User: What is the target, and where does the binder sit?

Target: MSAEKTPCISAIDTTNFARQIVLDFEFAPVPKQRQRRGLRNEIIEVGAVKLDYHGNVMGEFSQFVQTEYAEGVAYPVRELTGISAVDTAMADPLYVVMKRLNDWIGRYSAQIVCWSGTDRRQLLTECQAKHIDYAAFPTDWADLQAFYTSIMDVGSHGRVSLSDAATWFGIEFDESTGHAHSALADAHVTAKLLKQMMDGNYRVSPRAQEIRQRWGMGERAQTRLSSKCPELSDLLLKLKAEGR

Starting minibinder: GMTEEELLDSIDRLQDIREDLEELVPSFTSDPENTEEEKQDFRDQARWMFNQIYDLLEERYEQLFEIRQ

This is the structural model for those sequences.
Amino acid sequence: MSAEKTPCISAIDTTNFARQIVLDFEFAPVPKQRQRRGLRNEIIEVGAVKLDYHGNVMGEFSQFVQTEYAEGVAYPVRELTGISAVDTAMADPLYVVMKRLNDWIGRYSAQIVCWSGTDRRQLLTECQAKHIDYAAFPTDWADLQAFYTSIMDVGSHGRVSLSDAATWFGIEFDESTGHAHSALADAHVTAKLLKQMMDGNYRVSPRAQEIRQRWGMGERAQTRLSSKCPELSDLLLKLKAEGR
Amino acid sequence: GMTEEELLDSIDRLQDIREDLEELVPSFTSDPENTEEEKQDFRDQARWMFNQIYDLLEERYEQLFEIRQ
Repeated sequence: MSAEKTPCISAIDTTNFARQIVLDFEFAPVPKQRQRRGLRNEIIEVGAVKLDYHGNVMGEFSQFVQTEYAEGVAYPVRELTGISAVDTAMADPLYVVMKRLNDWIGRYSAQIVCWSGTDRRQLLTECQAKHIDYAAFPTDWADLQAFYTSIMDVGSHGRVSLSDAATWFGIEFDESTGHAHSALADAHVTAKLLKQMMDGNYRVSPRAQEIRQRWGMGERAQTRLSSKCPELSDLLLKLKAEGR
Repeated sequence: GMTEEELLDSIDRLQDIREDLEELVPSFTSDPENTEEEKQDFRDQARWMFNQIYDLLEERYEQLFEIRQ
């Protein structure tokens, strides 16, 4: 069992790491007929914020990534992320972006922090599929989603989104510095939630009631949508069946 | 726990749901018969569903990884 230890998700550790690198990816799906070596998605944007051990921002990283197998930025991805086919077509391939990211992280010990564990698995899978050497990349990763899902007491609602967590704890997305849902903007919000966690200062915003109400209103919106888009209701039922 | 075959089947079904949802987005949001309120409700529901799909996929991939160790 002592095979090379896969990078694992651990608690935030400012004692052993000089830097926390808050990392976020945006993805595009690879069409089934083009999927190779288990690669079902491709990274299309990398955003990162470098923090010192006090949680102060030391730098930013933001780059689009050229896809190899995804058919550019499909219409649904563009609607949800704001990333266009031109953005990815003009970008460098992942191996170049990873080299720049490694160089930007620097030589100090660093822990990677993401909102969820999906980013770690995607990076590892994609680097392996594309034969990209990630041996120099930090191996200690932590995510915040599980922690914040626990303290927001969401019950059966599932894992909490970054946007809902940000609203719950009074953190605003900065839309003036990028496109909607940019990886860098998300990395900044994640970094602010990390800072609150590090400080032990979880001040619930009055806006948390908006989130609670929206969670309850989802059933009413679903009712209105079920007659307008029965396909959505069918997909929701299939999804709920998977979560049992 | 789920067997490897059951995990792979679940992953395939979850990916199918994701792909179908991705196709619905432009169909609904570009239709002039839908109001802006309805389009916003759709975006909110779709975003929530994408997040649930990604969470479940994460669980299935973690379980699959553990079995293959």

Model: The target is a PolC-type DNA polymerase III from Coriobacteriia, possibly just one domain of it. The binder's two helices lie against a site combining a leucine-rich helical stretch, L225 to L239, with charged residues such as R40, R121, R159 and E242. All structures and changes in binding here come from computation, not measurement.

User: What does L24F do in the binder's first helix?

Model: Predicted affinity decreases. The leucine nestles against the target's C229, E231 and L232, whereas with phenylalanine no reliable binding arrangement emerges. The ring may be too bulky for that spot.

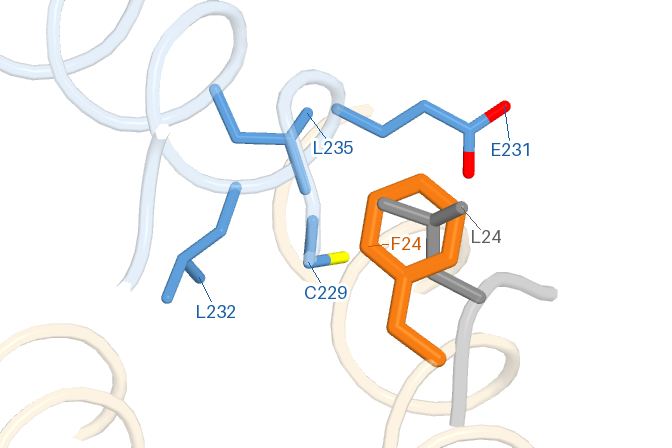
L24F near target C229, E231, L232 and L235, with the old side chain gray, the new one orange and target residues blue. Only one of the repeated predictions is pictured each time, with dashes for its possible hydrogen bonds; only those that persist from model to model count as bonds in the text.

User: And V25L+W48Y, one swap in each helix?

Model: Predicted affinity is essentially unchanged. V25 only grazes the target's E79, and leucine finds no lasting partner. W48 brushes the target's H157 and L236, while tyrosine rests against H157.

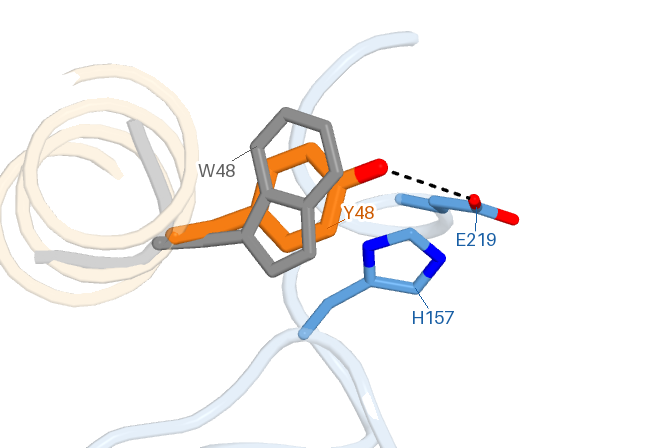
W48Y beside target H157 and E219, with the old binder overlaid on the new pose.

User: What about E19Y in the first helix?

Model: It is computed to be neutral. A glancing contact with the target's K32 gives way to one with Q35, so neither side chain seems to contribute much in this pose.

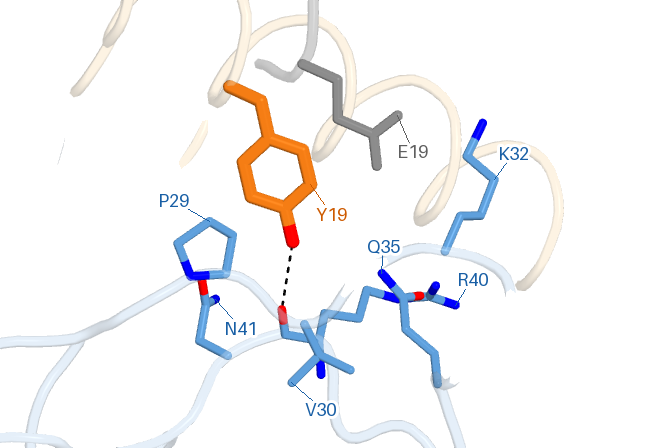
E19Y among target K32, Q35, R40 and N41.

User: How does L14N fare?

Model: The variant is predicted to bind about as tightly as the start. Leucine lies against the target's E242, and asparagine keeps that contact while adding a hydrogen bond. This position apparently accepts either polar or nonpolar character.

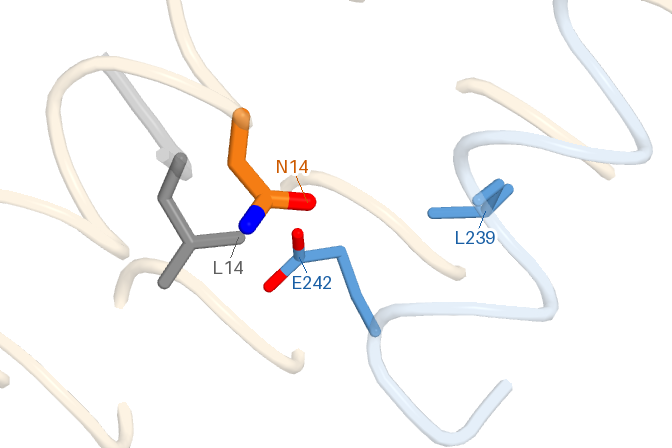
L14N next to target L239 and E242.

User: And R43K, in the second helix?

Model: Predicted affinity holds level. Arginine forms a salt bridge with the target's E79, which lysine fails to keep despite its matching charge. That bridge looks dispensable.

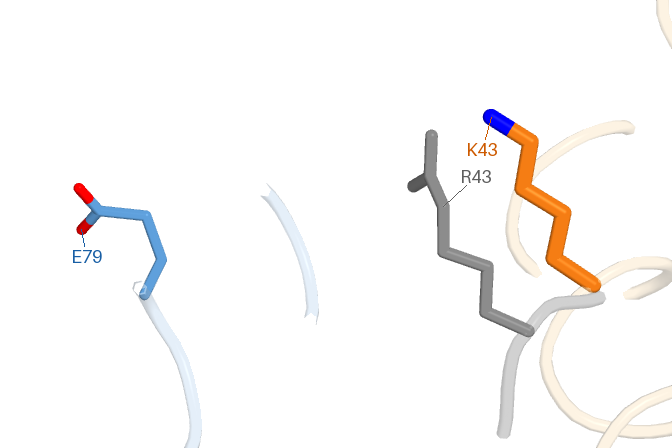
R43K with target E79.

User: What happens with Y54H, farther along that helix?

Model: No real change in binding is predicted. The tyrosine has no stable partner here, and histidine merely skims the target's T118.

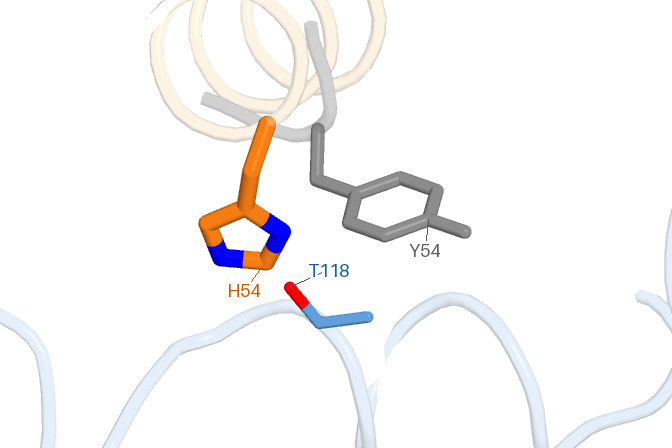
Y54H near target T118.

User: How about N34S+E58I, in the connecting loop and second helix?

Model: This is expected to be a weaker binder. N34 hydrogen-bonds to the target's K228, while E58 hydrogen-bonds to T118 and forms salt bridges with R121 and R159. Neither replacement holds a contact, and the binder shifts. Losing those polar links probably hurts, though the two swaps cannot be judged separately.

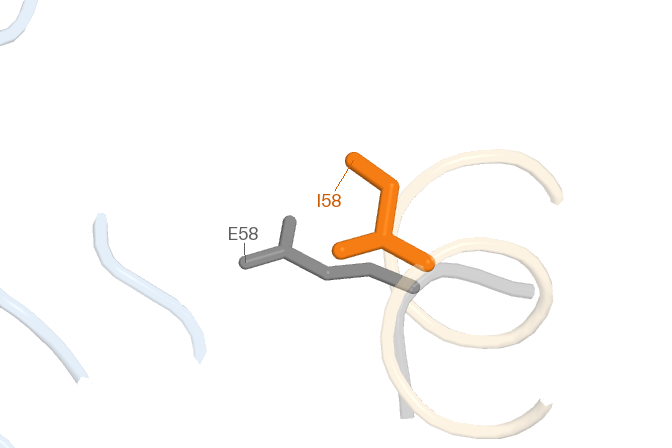
E58I, with the old binder overlaid on the new pose and no target residue near enough to draw.

User: And D55Q+R60N, both in the second helix?

Model: Predicted binding stays about the same. D55 lies against the target's R159, which glutamine only brushes. Asparagine loses the hydrogen bond from R60 to the backbone of the target's E242. Neither original contact appears essential.

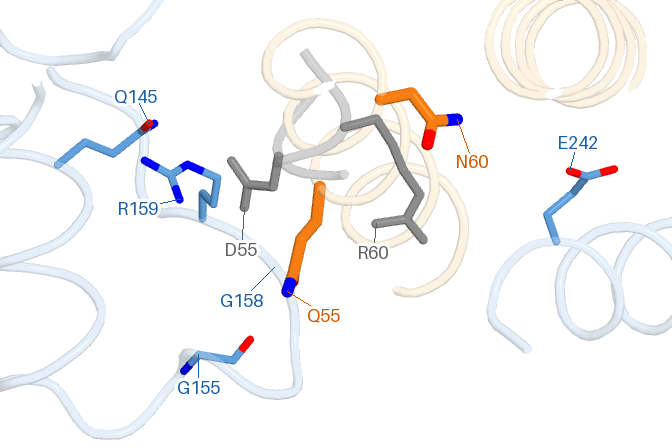
D55Q+R60N with target G155, G158, R159 and E242.

User: What does R43F do?

Model: It is computed to make little difference. The salt bridge to the target's E79 disappears and the ring finds no partner, again suggesting that the bridge matters little. The starting design remains the running best.

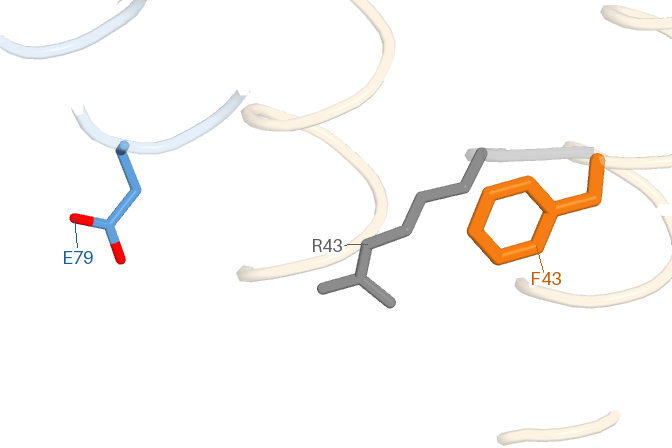
R43F with target E79.

User: What about Q15F+Q52K, one in each helix?

Model: Predicted affinity increases greatly, making this the running best. F15 lies against the target's R40, as glutamine did, but offers a flat ring suited to arginine. Q52 only grazed the target's H157, G158 and L239, whereas K52 settles against L239, presumably through its hydrocarbon stem.

The binder also shifts, bringing its R47 against the target's W215 and its F42 against L225. Either swap, or both, could be responsible.

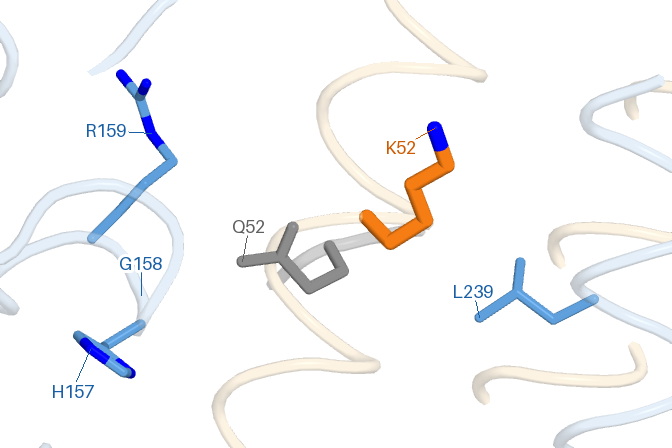
Q52K among target H157, G158, R159 and L239.

User: On that background, how does E19L+N51H fare?

Model: It is predicted to bind far more weakly. In the running best, E19 now forms a salt bridge with the target's R40, which leucine cannot make. N51 sits against the target's G158 and R159, but histidine instead hydrogen-bonds to H181 as the binder moves. The pairing leaves each swap's share unclear.

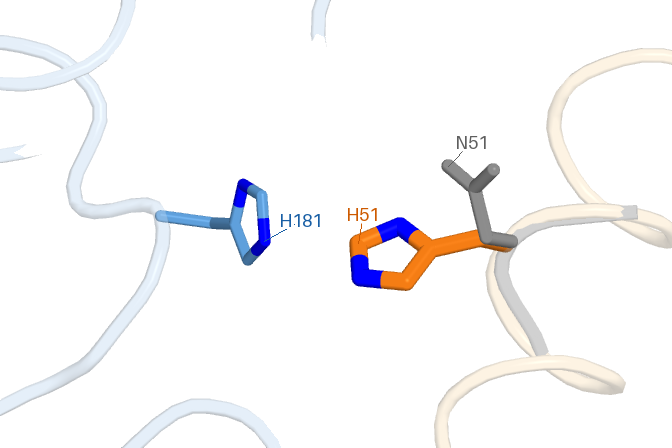
N51H beside target H181, with the old binder overlaid on the new pose.

User: And N51L alone?

Model: It is computed to be strongly unfavorable. Leucine leaves the target's G158 and R159 and only skims S161, and the pose changes. Since leucine is close to asparagine in size, this loop probably needs asparagine's particular polar shape. That would fit the histidine variant too.

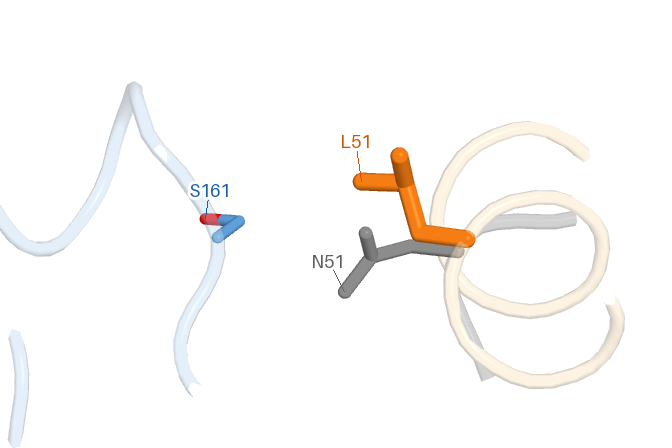
N51L near target S161, with the old binder overlaid on the new pose.

User: What does Y54E do to the running best?

Model: The variant is expected to be a stronger binder and becomes the running best. In the pose adopted with Q15F+Q52K, Y54 touches the target's S116 and R159 and hydrogen-bonds to the G117 backbone. Glutamate keeps the R159 contact and forms a salt bridge with R121, while the binder's E58 trades its bridge to R121 for one to R159.

Negative charge plausibly suits these two arginines. Histidine, tried in the earlier pose, offered no such charge.

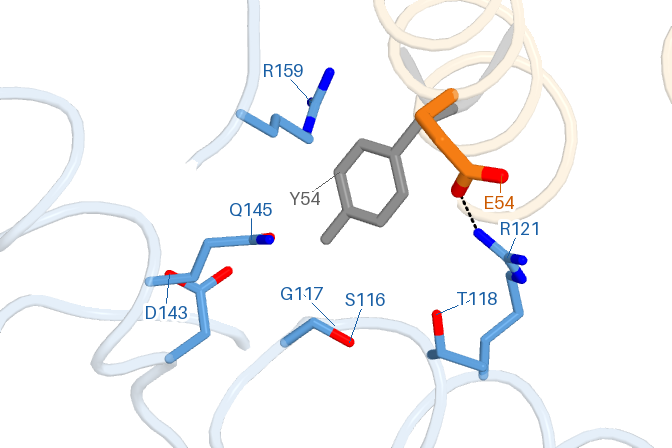
Y54E with target S116, G117, R121 and R159.

User: And adding Y61F, in the same helix?

Model: Predicted affinity increases, so this swap is carried forward too. Both rings rest against the target's R121, and only the hydroxyl is removed. Elsewhere, the binder's E5, L8 and D9 gain contacts with the target's R37, while its D44 loses a salt bridge to R214. The local contacts do not explain the gain.

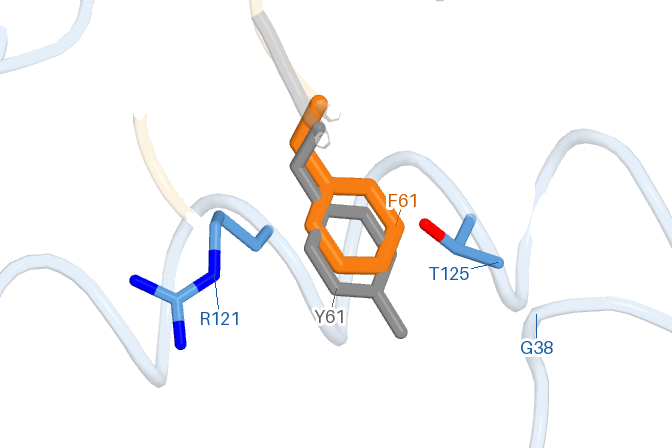
Y61F near target G38, R121 and T125.

User: What about L56E+F65Q?

Model: Much weaker binding is predicted. L56 lies against the target's E242 and G243, and glutamate scarcely reaches them, perhaps repelled by E242. F65 covers the target's R121 and L124, where glutamine makes no lasting contact. Both swaps remove nonpolar packing, a likely cause, but neither is tested alone.

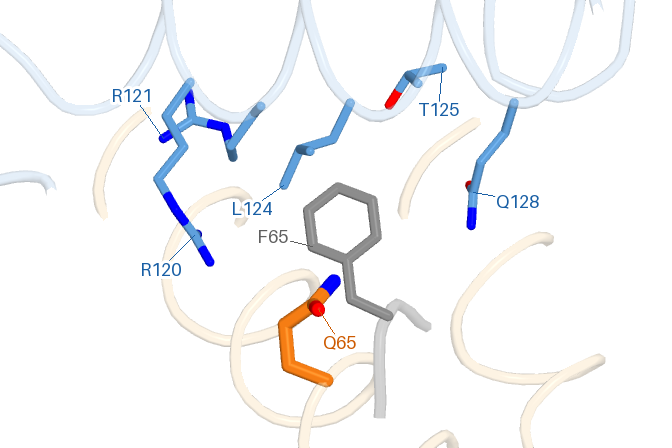
F65Q among target R120, R121, L124, T125 and Q128.

User: Which design comes out best overall?

Model: The one carrying Q15F+Q52K+Y54E+Y61F, which is predicted to bind far more tightly than the start, with a confidently modelled interface.

Final design: GMTEEELLDSIDRLFDIREDLEELVPSFTSDPENTEEEKQDFRDQARWMFNKIEDLLEERFEQLFEIRQ

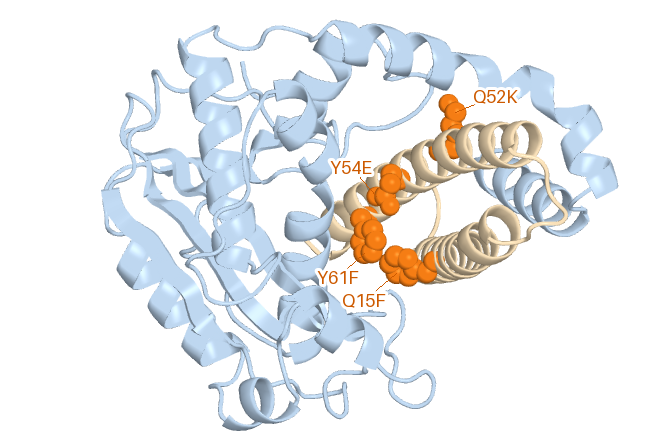
The final complex, with the target pale blue, the binder pale orange and side chains that differ from the start as orange spheres.

User: So what does this target want from a binder?

Model: The predictions favor a nonpolar face along the target's L225 to L239 stretch, supplied by the binder's I17, L21, L24, F42, M49 and I53. Of these only L24 is varied, and leucine is preferred over phenylalanine. They also favor asparagine at binder position 51, against the target's G158 and R159, and glutamate at 54 and phenylalanine at 61, both meeting the target's R121.

The binder's F15 and K52, against the target's R40 and L239, are supported only as a pair. So are L56 with F65, and N34 with E58. Binder positions 14 and 43 look tolerant, at least in the starting pose.

The changes predicted to be worth avoiding are a bulky ring at 24, replacing N51, making 56 and 65 polar together, and removing the polar contacts of 34 and 58 together.